The target is a DUF7684 domain-containing protein from Undibacterium.

Target sequence: MTNEPIYLHLKPGADPSDISACSPYVAIVMIEDDVTPEWRATISRWLVDTGCLYMIAWGKECALWDDVVDWCQLEKYDFGDYPEDSFLPTCWFEDYTLEEVFEFAKVHVAHPTVELRHTVLLHISACRNDDAILRAYADA

Starting antibody Fv, with heavy (HC) and light (LC) chains each numbered sequentially: VH: QVQLVQSGAEVKKPGASVKVSCKASGYTLTIKYMHWVRQAPGQRLEWMGWIFLSYGAAKYSQKFQGRVTITRDTSASTAYMELSSLRSEDTAVYYCAGNRKGRPSSRNLAYWGQGTLVTVSS VL: DIQMTQSPSTLSASVGDRVTITCRASQSVYNFLAWYQQKPGKAPKLLIYDASFLQSGVPSRFSGSGSGTEFTLTISSLQPDDFATYYCQQYYGLEYTFGQGTKVEIK

Co-folded model of the target and the binder:
């Protein structure tokens, strides 16, 4: 079942928009520029709060993005039990092409209790690149 | 590759506590969660809890809540499991286990320590 | 918590036999299931993850299948090194649980 992906551009330091209408969604976070730790934490919390239920990080410091998003989920539930509908798997890819990450997302991403309605292509960079990224996603 | 090396066997009396260590070497910063699993003689594997190594927060099995404490020392690349109020039923081999972070299948337990036998006898 | 039940508990087989071990979950664990091999005095060794993926370094005679509540580990042609105890384990829930084990013995 194919959903049209949503390209979202976010310059480092920018305020994110409310994307709760996309809930529940897969986030593919493509980090192409340096960011501050404080802003990474803000965006990671925003992903959790707006209904991300599967997060894939690729690019600069993607392992830190993986850790911080996973931490935000734990913190939201005070490090206790949480509903199965709120389970948030995270992963990251180093040394892979973006097309390989998109292929993984199309084939392997699933949530155990909810149907993920949307794929959000979150592009963190100084400049938009929606045509190239959407094409790479379509061709994968 | 990741190697997990545990402290040696221990003999304890009922009511005492035991603290087992697990030192990660090689690519030590690549493990996200360190788990503790025990196995009593002839019994199935039993999960006790995990610790998120980067942040130091731990989660415990309901069975062991109140008796188990899992901690870590990042400067020594070491995790610890302490079990208090020991009973003879706590006689088991205690394992640390985990997986490398990053790949999508990292939630399974690919790396295991050699095990630490804890014997609780009166 | 999620109960994991293996069958059979013990299995006698000869070198060259095809061996099948099953694992049933009390509720869906989707594909969050692993298979481990354990020999006496040794730590468990991961064989299969996410129900069907072979861990690096594991011989191709091992395979896994299933999803949801029913899972199978197959050894296509049993070798002398394969006499051991096998455990399934779910990692979907917050608390990980293991099956009771299946001991594969020489006939």
């Amino acid at each position: 079942m194919t959903n049209e992906p949503i390209y979202l551009h976010l310059k480092p330091g920018a305020d994110p928009s409310d994307i709760s209408a996309c809930s529940p969604y897969v986030a593919i976070v493509m980090i192409e520029d340096d960011v501050t730790p404080e802003w990474r934490a803000t965006i990671s919390r925003w992903l959790v709060d707006t209904g991300c239920l599967y997060m894939i990080a690729w690019g600069k410091e993607c392992a830190l993005w993986d850790d911080v998003v996973d931490w935000c989920q734990l913190e939201k539930y005070d490090f206790g039990d949480y509903p199965e509908d709120s389970f948030l798997p995270t992963c990251w890819f180093e040394d892979y092409t973006l097309e390989e990450v998109f292929e993984f997302a199309k084939v392997h991403v699933a949530h155990p209790t909810v149907e993920l309605r949307h794929t959000v292509l979150l592009h963190i960079s100084a400049c938009r690149n929606d045509d190239a990224i959407l094409r790479a996603y379509a061709d994968a | 590759q990741v190697q997990l090396v545990q402290s040696g066997a221990e003999v304890k009396k009922p009511g005492a506590s035991v603290k087992v260590s697990c030192k990660a070497s090689g690519y030590t910063l690549t493990i996200k969660y360190m788990h503790w699993v025990r196995q009593a003689p002839g019994q199935r594997l039993e999960w006790m809890g995990w610790i998120f190594l980067s942040y130091g927060a731990a989660k415990y099995s309901q069975k062991f809540q109140g008796r188990v404490t899992i901690t870590r020392d990042t400067s020594a690349s070491t995790a610890y499991m302490e079990l208090s109020s020991l009973r003879s039923e706590d006689t088991a081999v205690y394992y640390c286990a985990g997986n490398r972070k990053g790949r999508p299948s990292s939630r399974n337990l690919a790396y295991w320590g050699q095990g630490t036998l804890v014997t609780v006898s009166s | 918590d999620i109960q994991m039940t293996q069958s059979p508990s013990t299995l006698s087989a000869s070198v060259g036999d095809r061996v099948t071990i099953t694992c049933r979950a009390s509720q869906s664990v989707y594909n969050f299931l692993a298979w481990y091999q354990q020999k006496p005095g040794k730590a468990p060794k991961l064989l299969i993850y996410d129900a069907s993926f072979l861990q690096s370094g594991v011989p191709s005679r091992f395979s896994g299948s299933g999803s949801g509540t029913e899972f199978t580990l197959t050894i296509s042609s049993l070798q002398p090194d394969d006499f051991a105890t096998y455990y399934c384990q779910q990692y979907y829930g917050l608390e990980y649980t293991f099956g009771q084990g299946t001991k594969v013995e020489i006939k």

The structures and binding outcomes described here are all predictions, with no experimental measurements behind them.

Step 1 mutates HC Phe52 to Lys and LC Phe32 to Arg. For this variant, predicted affinity falls relative to the starting design, which remains the incumbent, the best design so far. HC Phe52, in CDR-H2, lies against a target helix at Asp67, Asp70, Trp71 and Leu74, while LC Phe32, in CDR-L1, rests on target Pro112. The variant cannot be placed reliably on the target, so its contacts are unknown. Lysine might seem suited to the nearby aspartates, but flexible, charged side chains probably replace broad aromatic surfaces poorly.

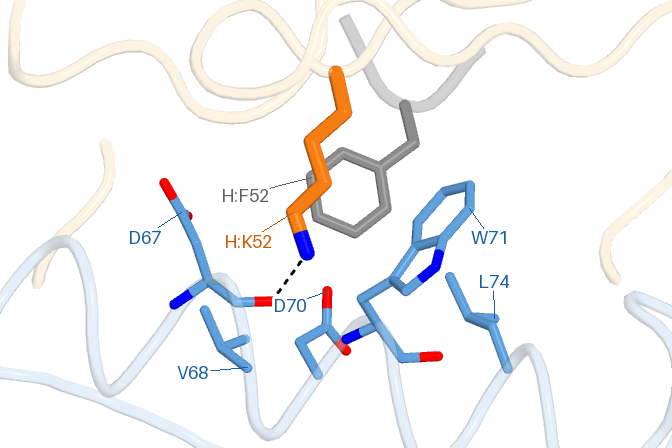
HC Phe52 to Lys is shown beside target Asp67, Asp70, Trp71 and Leu74, with the old side chain gray, the new one orange and target residues blue. Here and below, any dashes link polar atoms that lie close in one sampled model; only those that persist from model to model count as bonds in the text.

Step 2 mutates HC Lys101 to Ser, and modelled binding is worse. In the incumbent, this CDR-H3 lysine forms a salt bridge with target Asp67. Serine is short and neutral, and no dependable pose emerges for the variant. The likely explanation is that, with the surrounding residues as they stand, nothing makes up for the missing charge pair.

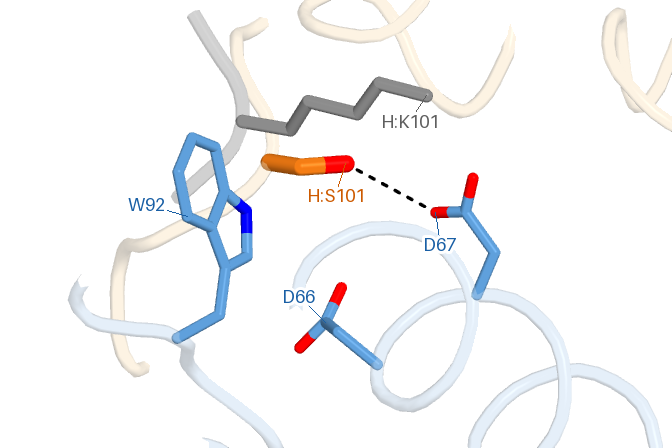
HC Lys101 to Ser is shown with target Asp66, Asp67 and Trp92.

Step 3 pairs HC Gly102 to Val with LC Leu94 to Phe. The variant is expected to lose affinity for the target. HC Gly102 only grazes the target strand at Cys91 and Trp92 and the adjoining Phe93, and LC Leu94, in CDR-L3, has little contact with target Asp81 and Tyr82. Both mutations add bulk, and the binding geometry becomes uncertain. A sparse contact need not mean there is a cavity to fill, though the contacts do not reveal the cause here.

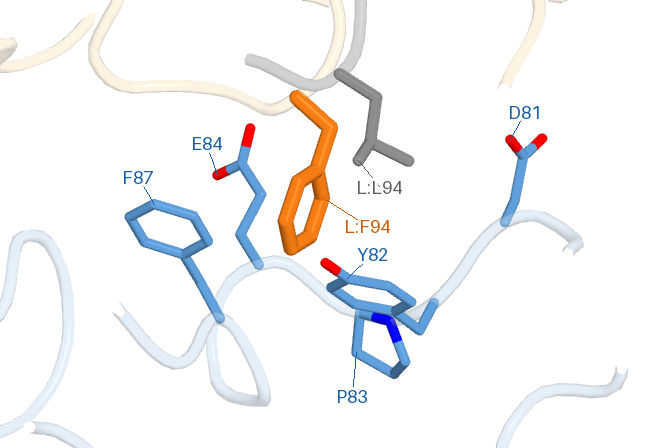
LC Leu94 to Phe is shown near target Asp81, Tyr82, Glu84 and Phe87.

Step 4 changes HC Ser54 to Pro and LC Leu94 to Glu. Computed affinity falls relative to the incumbent, and the new contacts cannot be assigned. HC Ser54 hydrogen-bonds to target Asp67, whereas proline has neither a hydroxyl nor a backbone NH to donate. Glutamate at LC 94 would bring negative charge near target Asp81. Either effect could account for the loss.

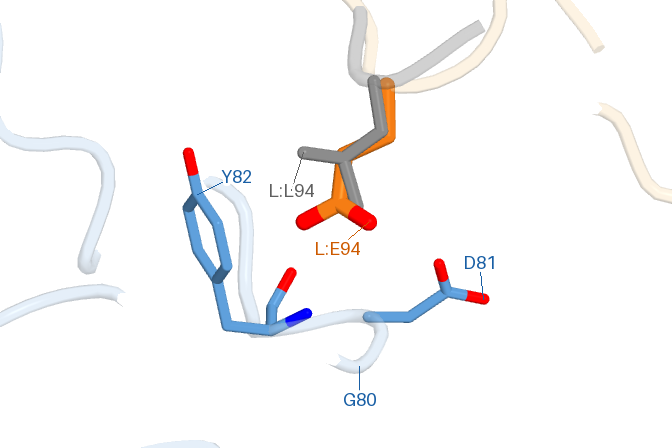
LC Leu94 to Glu is overlaid on the earlier design's pose beside target Gly80, Asp81 and Tyr82.

Step 5 combines HC Gly102 to Arg, LC Tyr92 to His and LC Leu94 to Ala. Under these mutations, predicted binding is worse. Of the original residues, LC Tyr92 does the most, hydrogen-bonding to target Glu84 and lying against both it and Pro112. The smaller histidine may cover that patch less well, but with no trustworthy model of the complex, its effect cannot be separated from the other two.

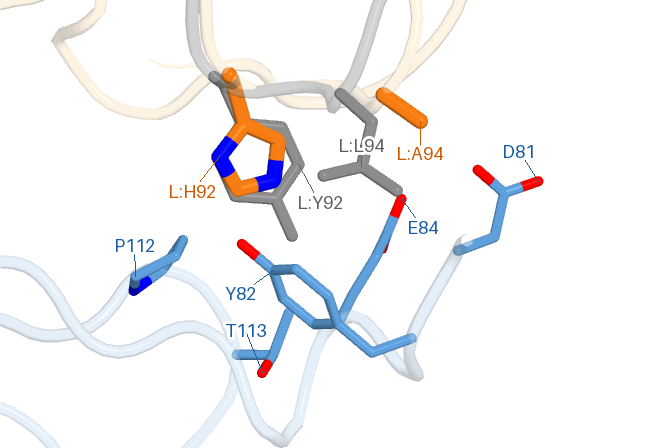
LC Tyr92 to His and LC Leu94 to Ala are overlaid on the earlier design's pose near target Asp81, Tyr82, Glu84 and Pro112.

Step 6 mutates HC Phe52 to Tyr and LC Tyr92 to Arg. This variant is predicted to lose affinity, and its placement is unresolved. Tyrosine keeps the ring at HC 52 but adds a hydroxyl that needs room and a polar partner against the target helix. Arginine at LC 92 could in principle pair with target Glu84, yet it gives up the ring that meets Pro112. Complementary charge alone does not appear to be enough.

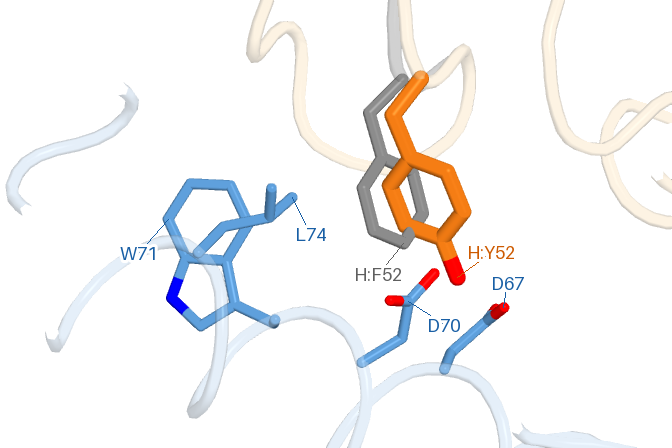
HC Phe52 to Tyr is overlaid on the earlier design's pose with target Asp67, Asp70, Trp71 and Leu74.

Step 7 brings together HC Tyr55 to Phe, HC Gly102 to Ala and HC Arg107 to Ile. Modelled affinity drops below that of the incumbent. HC Tyr55 sits against target Asp67 and Trp71, and HC Arg107 against target Phe87. All three replacements are more hydrophobic, but they yield no convincing pose, so the contacts leave the loss unexplained. The starting design is still the incumbent.

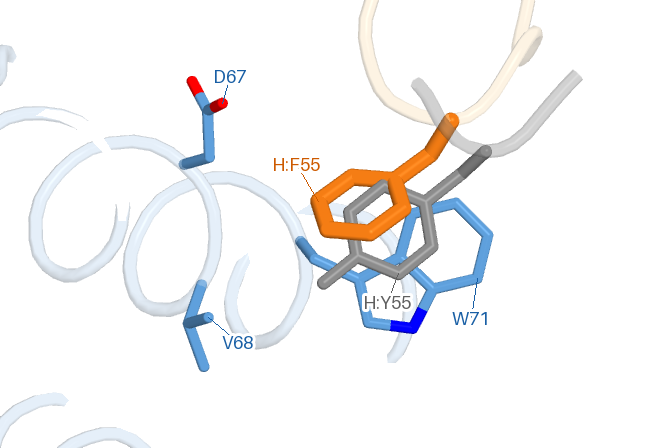
HC Tyr55 to Phe is shown with target Asp67, Val68 and Trp71.

Step 8 mutates LC Gly93 to Arg. Under this mutation, predicted binding is far better, and the variant becomes the incumbent. The glycine makes no lasting contact, whereas the arginine reaches from CDR-L3 to lie against target Glu84. Elsewhere, HC Arg103 gains contact with target Phe93, while HC Tyr55 parts from target Asp67 and HC Arg107 from target Phe87. As the only mutation, LC Arg93 earns the credit. It plausibly supplies both new surface and positive charge beside an acidic loop, although no salt bridge is seen.

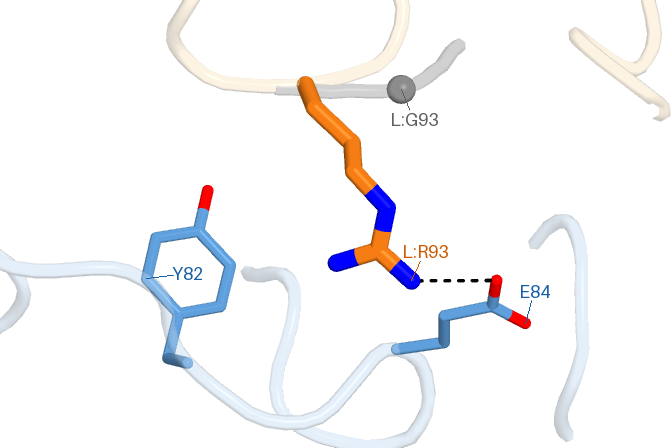
LC Gly93 to Arg is shown beside target Tyr82 and Glu84.

Step 9 changes HC Tyr55 to Ala and LC Leu94 to Pro. The variant is expected to lose a great deal of affinity. In the incumbent, HC Tyr55 rests on target Trp71 and LC Leu94 on target Gly80; the variant has no well-defined binding mode. Alanine removes the ring that covers the tryptophan, and proline may distort CDR-L3 right beside LC Arg93.

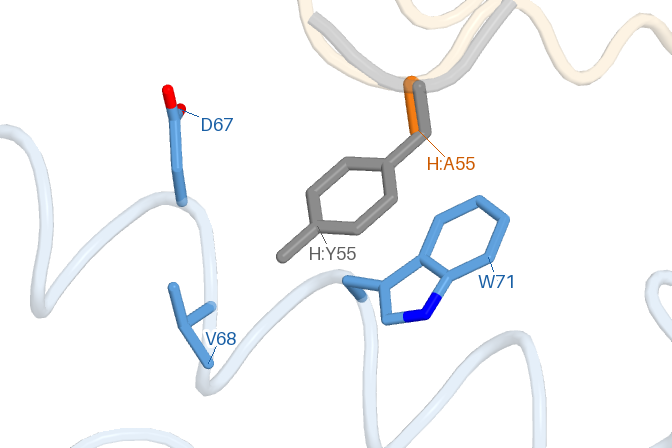
HC Tyr55 to Ala is shown with target Asp67, Val68 and Trp71.

Step 10 pairs HC Trp50 to Phe with HC Tyr55 to Leu. Computed affinity falls steeply relative to the incumbent, and the pose is again uncertain. HC Trp50 only brushes target Leu74, though it may help support its own loop. Leucine keeps HC 55 hydrophobic but offers target Trp71 no flat ring. Variants with Phe, Ala and Leu here all fare worse, which suggests a preference for tyrosine, although each carries other mutations.

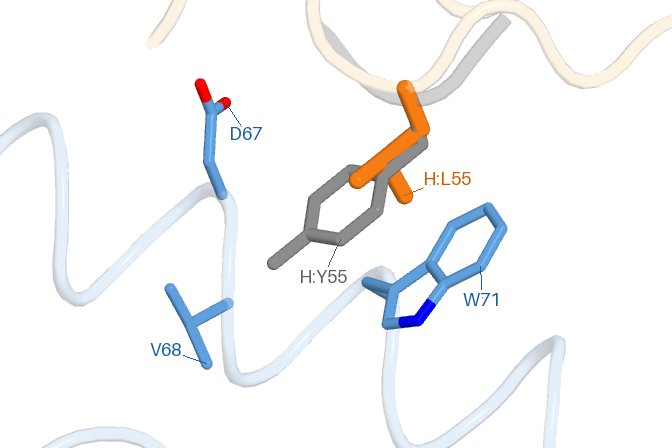
HC Tyr55 to Leu is overlaid on the earlier design's pose near target Asp67, Val68 and Trp71.

Step 11 mutates HC Gly102 to Pro and LC Phe32 to Leu. Modelled binding is essentially unaffected, and neither mutation is kept. Where the glycine skims target Cys91 and Trp92, proline settles against Phe93. Leucine at LC 32 retains the contact with target Phe87 but loses the one with Pro112. A gain and a loss may cancel, or both may be minor.

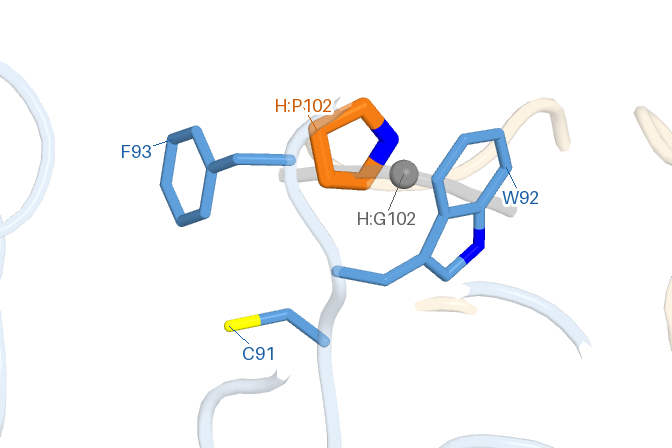
HC Gly102 to Pro is shown with target Cys91, Trp92 and Phe93.

Step 12 combines HC Leu29 to Arg with LC Tyr92 to Phe. The variant is predicted to gain affinity, and both mutations pass into the incumbent. HC Leu29, in CDR-H1, has no stable partner on the target, whereas arginine forms a salt bridge with target Glu94. LC 92 loses its hydrogen bond to target Glu84, but the ring lies against that residue. The new salt bridge is the likelier source of the gain, though neither mutation is tested alone.

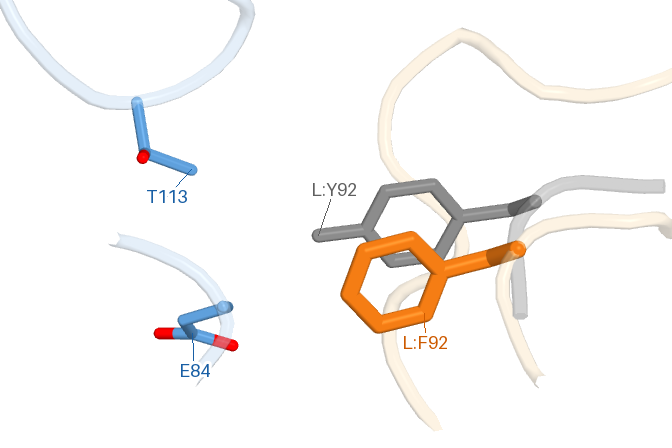
LC Tyr92 to Phe is shown beside target Glu84 and Thr113.

Step 13 changes HC Phe52 to Gln and HC Gly102 to Lys. Predicted affinity falls far below the incumbent's, with no reliable complex to inspect. Glutamine removes the ring spanning target Asp67, Asp70, Trp71 and Leu74, and lysine adds a long side chain where glycine lightly meets target Trp92. Losses now accompany Lys, Tyr and Gln at HC 52, consistent with a close fit for phenylalanine, though always alongside a second mutation.

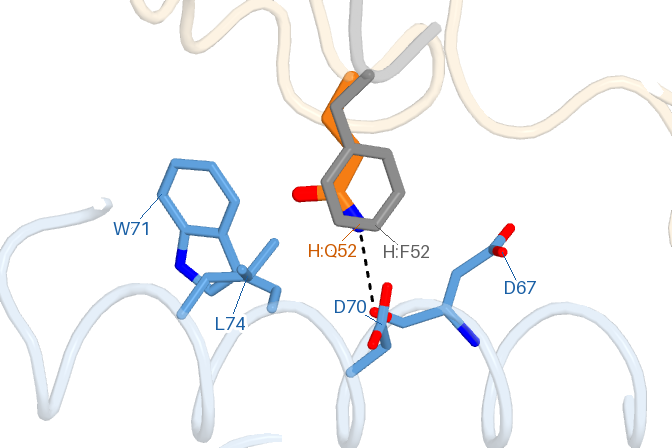
HC Phe52 to Gln is shown with target Asp67, Asp70, Trp71 and Leu74.

Step 14 mutates HC Thr30 to Leu, HC Lys101 to Ser and HC Arg103 to Ala. Under these mutations, computed binding is better, and all three are carried forward. HC Leu30 keeps the threonine's contact with target Trp92. HC 101 trades a salt bridge, by now with target Asp66, and packing against Trp92 for a hydrogen bond to that tryptophan. HC 103 leaves target Phe104, lies against Phe93 and forms a backbone-to-backbone hydrogen bond with Trp92. In addition, HC Tyr27 meets target Trp92 and HC Arg29 meets target Ala63, while LC Tyr30 loses its hydrogen bond to target Glu84.

Shorter side chains may let CDR-H3 approach the target strand closely enough for the backbones to pair. HC Lys101 to Ser is unfavorable on its own in step 2, so its value may depend on the residues around it, or its companions may outweigh its cost.

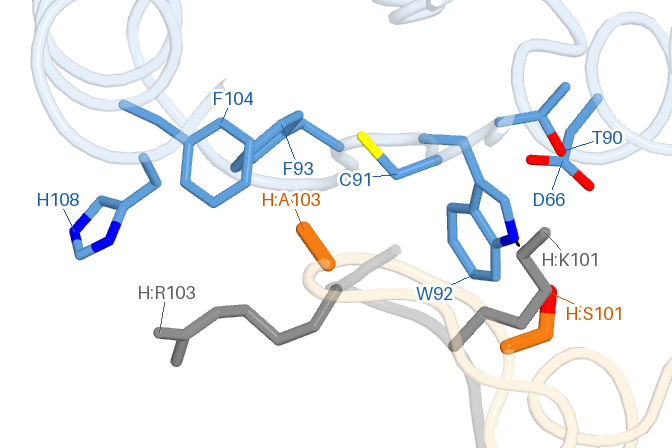
HC Arg103 to Ala and HC Lys101 to Ser are shown near target Asp66, Trp92, Phe93 and Phe104.

Step 15 mutates HC Tyr27 to Lys. The variant is expected to keep roughly the affinity of the incumbent, which stays in place. Tyrosine rests on target Trp92 and hydrogen-bonds to Glu94; lysine replaces both contacts with a salt bridge to Glu94, and LC Tyr30 regains its bond to target Glu84. The trade looks even, perhaps because HC Arg29 already pairs with Glu94.

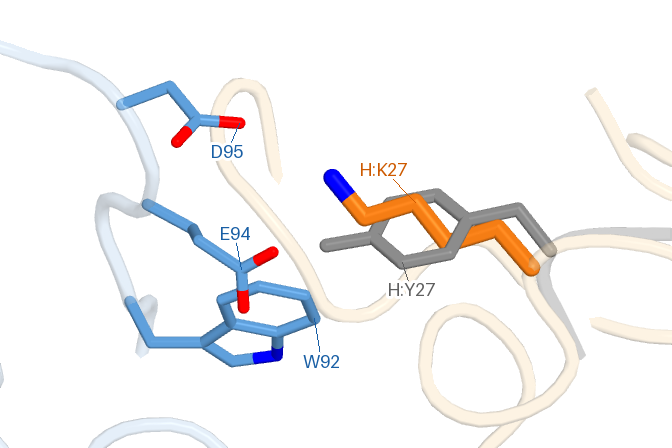
HC Tyr27 to Lys is shown with target Trp92, Glu94 and Asp95.

Step 16 combines HC Leu30 to Met, HC Ser101 to His and HC Gly102 to Glu. Modelled affinity falls relative to the incumbent, and the mutations are discarded. Methionine preserves the contact with target Trp92, but histidine loses the serine's hydrogen bond to it, and glutamate makes only glancing contact with target Cys91, Trp92 and Tyr96. HC Ser105 also loses its hydrogen bond to the backbone of target Thr90. The larger residues probably loosen the fit of CDR-H3 along the strand.

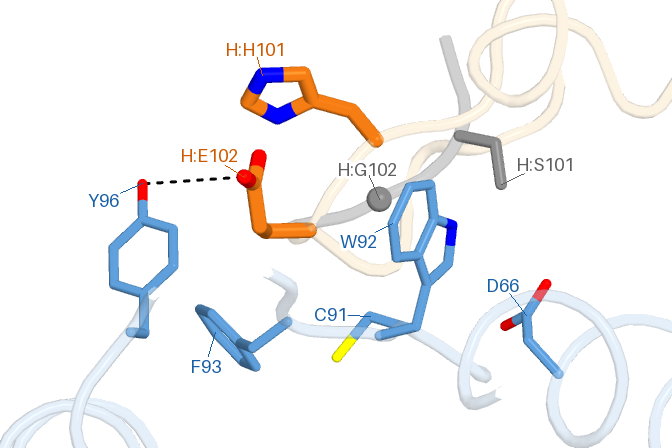
HC Ser101 to His and HC Gly102 to Glu are shown near target Cys91, Trp92, Phe93 and Tyr96.

The best design overall is the incumbent from step 14, predicted to bind far better than the start and with a confidently modelled interface. It carries HC Leu29 to Arg, HC Thr30 to Leu, HC Lys101 to Ser, HC Arg103 to Ala, LC Tyr92 to Phe and LC Gly93 to Arg.

Final sequence: VH: QVQLVQSGAEVKKPGASVKVSCKASGYTRLIKYMHWVRQAPGQRLEWMGWIFLSYGAAKYSQKFQGRVTITRDTSASTAYMELSSLRSEDTAVYYCAGNRSGAPSSRNLAYWGQGTLVTVSS VL: DIQMTQSPSTLSASVGDRVTITCRASQSVYNFLAWYQQKPGKAPKLLIYDASFLQSGVPSRFSGSGSGTEFTLTISSLQPDDFATYYCQQYFRLEYTFGQGTKVEIK

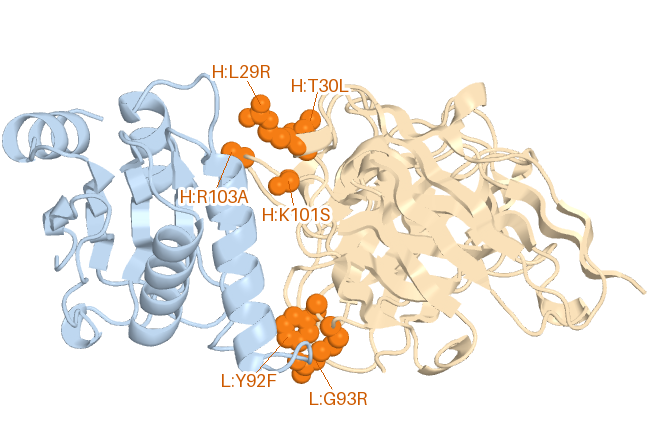
The whole final complex is shown with the target pale blue, the binder pale orange and side chains that differ from the start as orange spheres.

The predictions favor a binder that engages three areas of this target. On the helix from Asp66 to Leu74, they favor aromatic cover from HC Phe52 and Tyr55 around target Trp71, with HC Lys32, Tyr33 and Ser54 supplying charge and hydrogen bonds to the aspartates. Along the strand from Thr90 to Trp92, they favor a compact CDR-H3 with HC Ser101, Ala103 and Ser105, while HC Tyr27 and Leu30 cover target Trp92 and HC Arg29 pairs with nearby Glu94. At the acidic loop around Asp81 and Glu84, they favor arginine at LC 93, the one isolated gain, flanked by rings at LC 30, 32 and 92 that together meet target Glu84, Phe87 and Pro112.

With the caution that most mutations come in groups, the predictions argue against replacing HC Phe52, HC Tyr55 or LC Leu94, and against bulky side chains at HC 101 and 102 once that loop lies along the strand. Added positive charge fares best where a previously idle position can reach an acidic residue, and brings no predicted gain where it displaces a well-seated aromatic ring.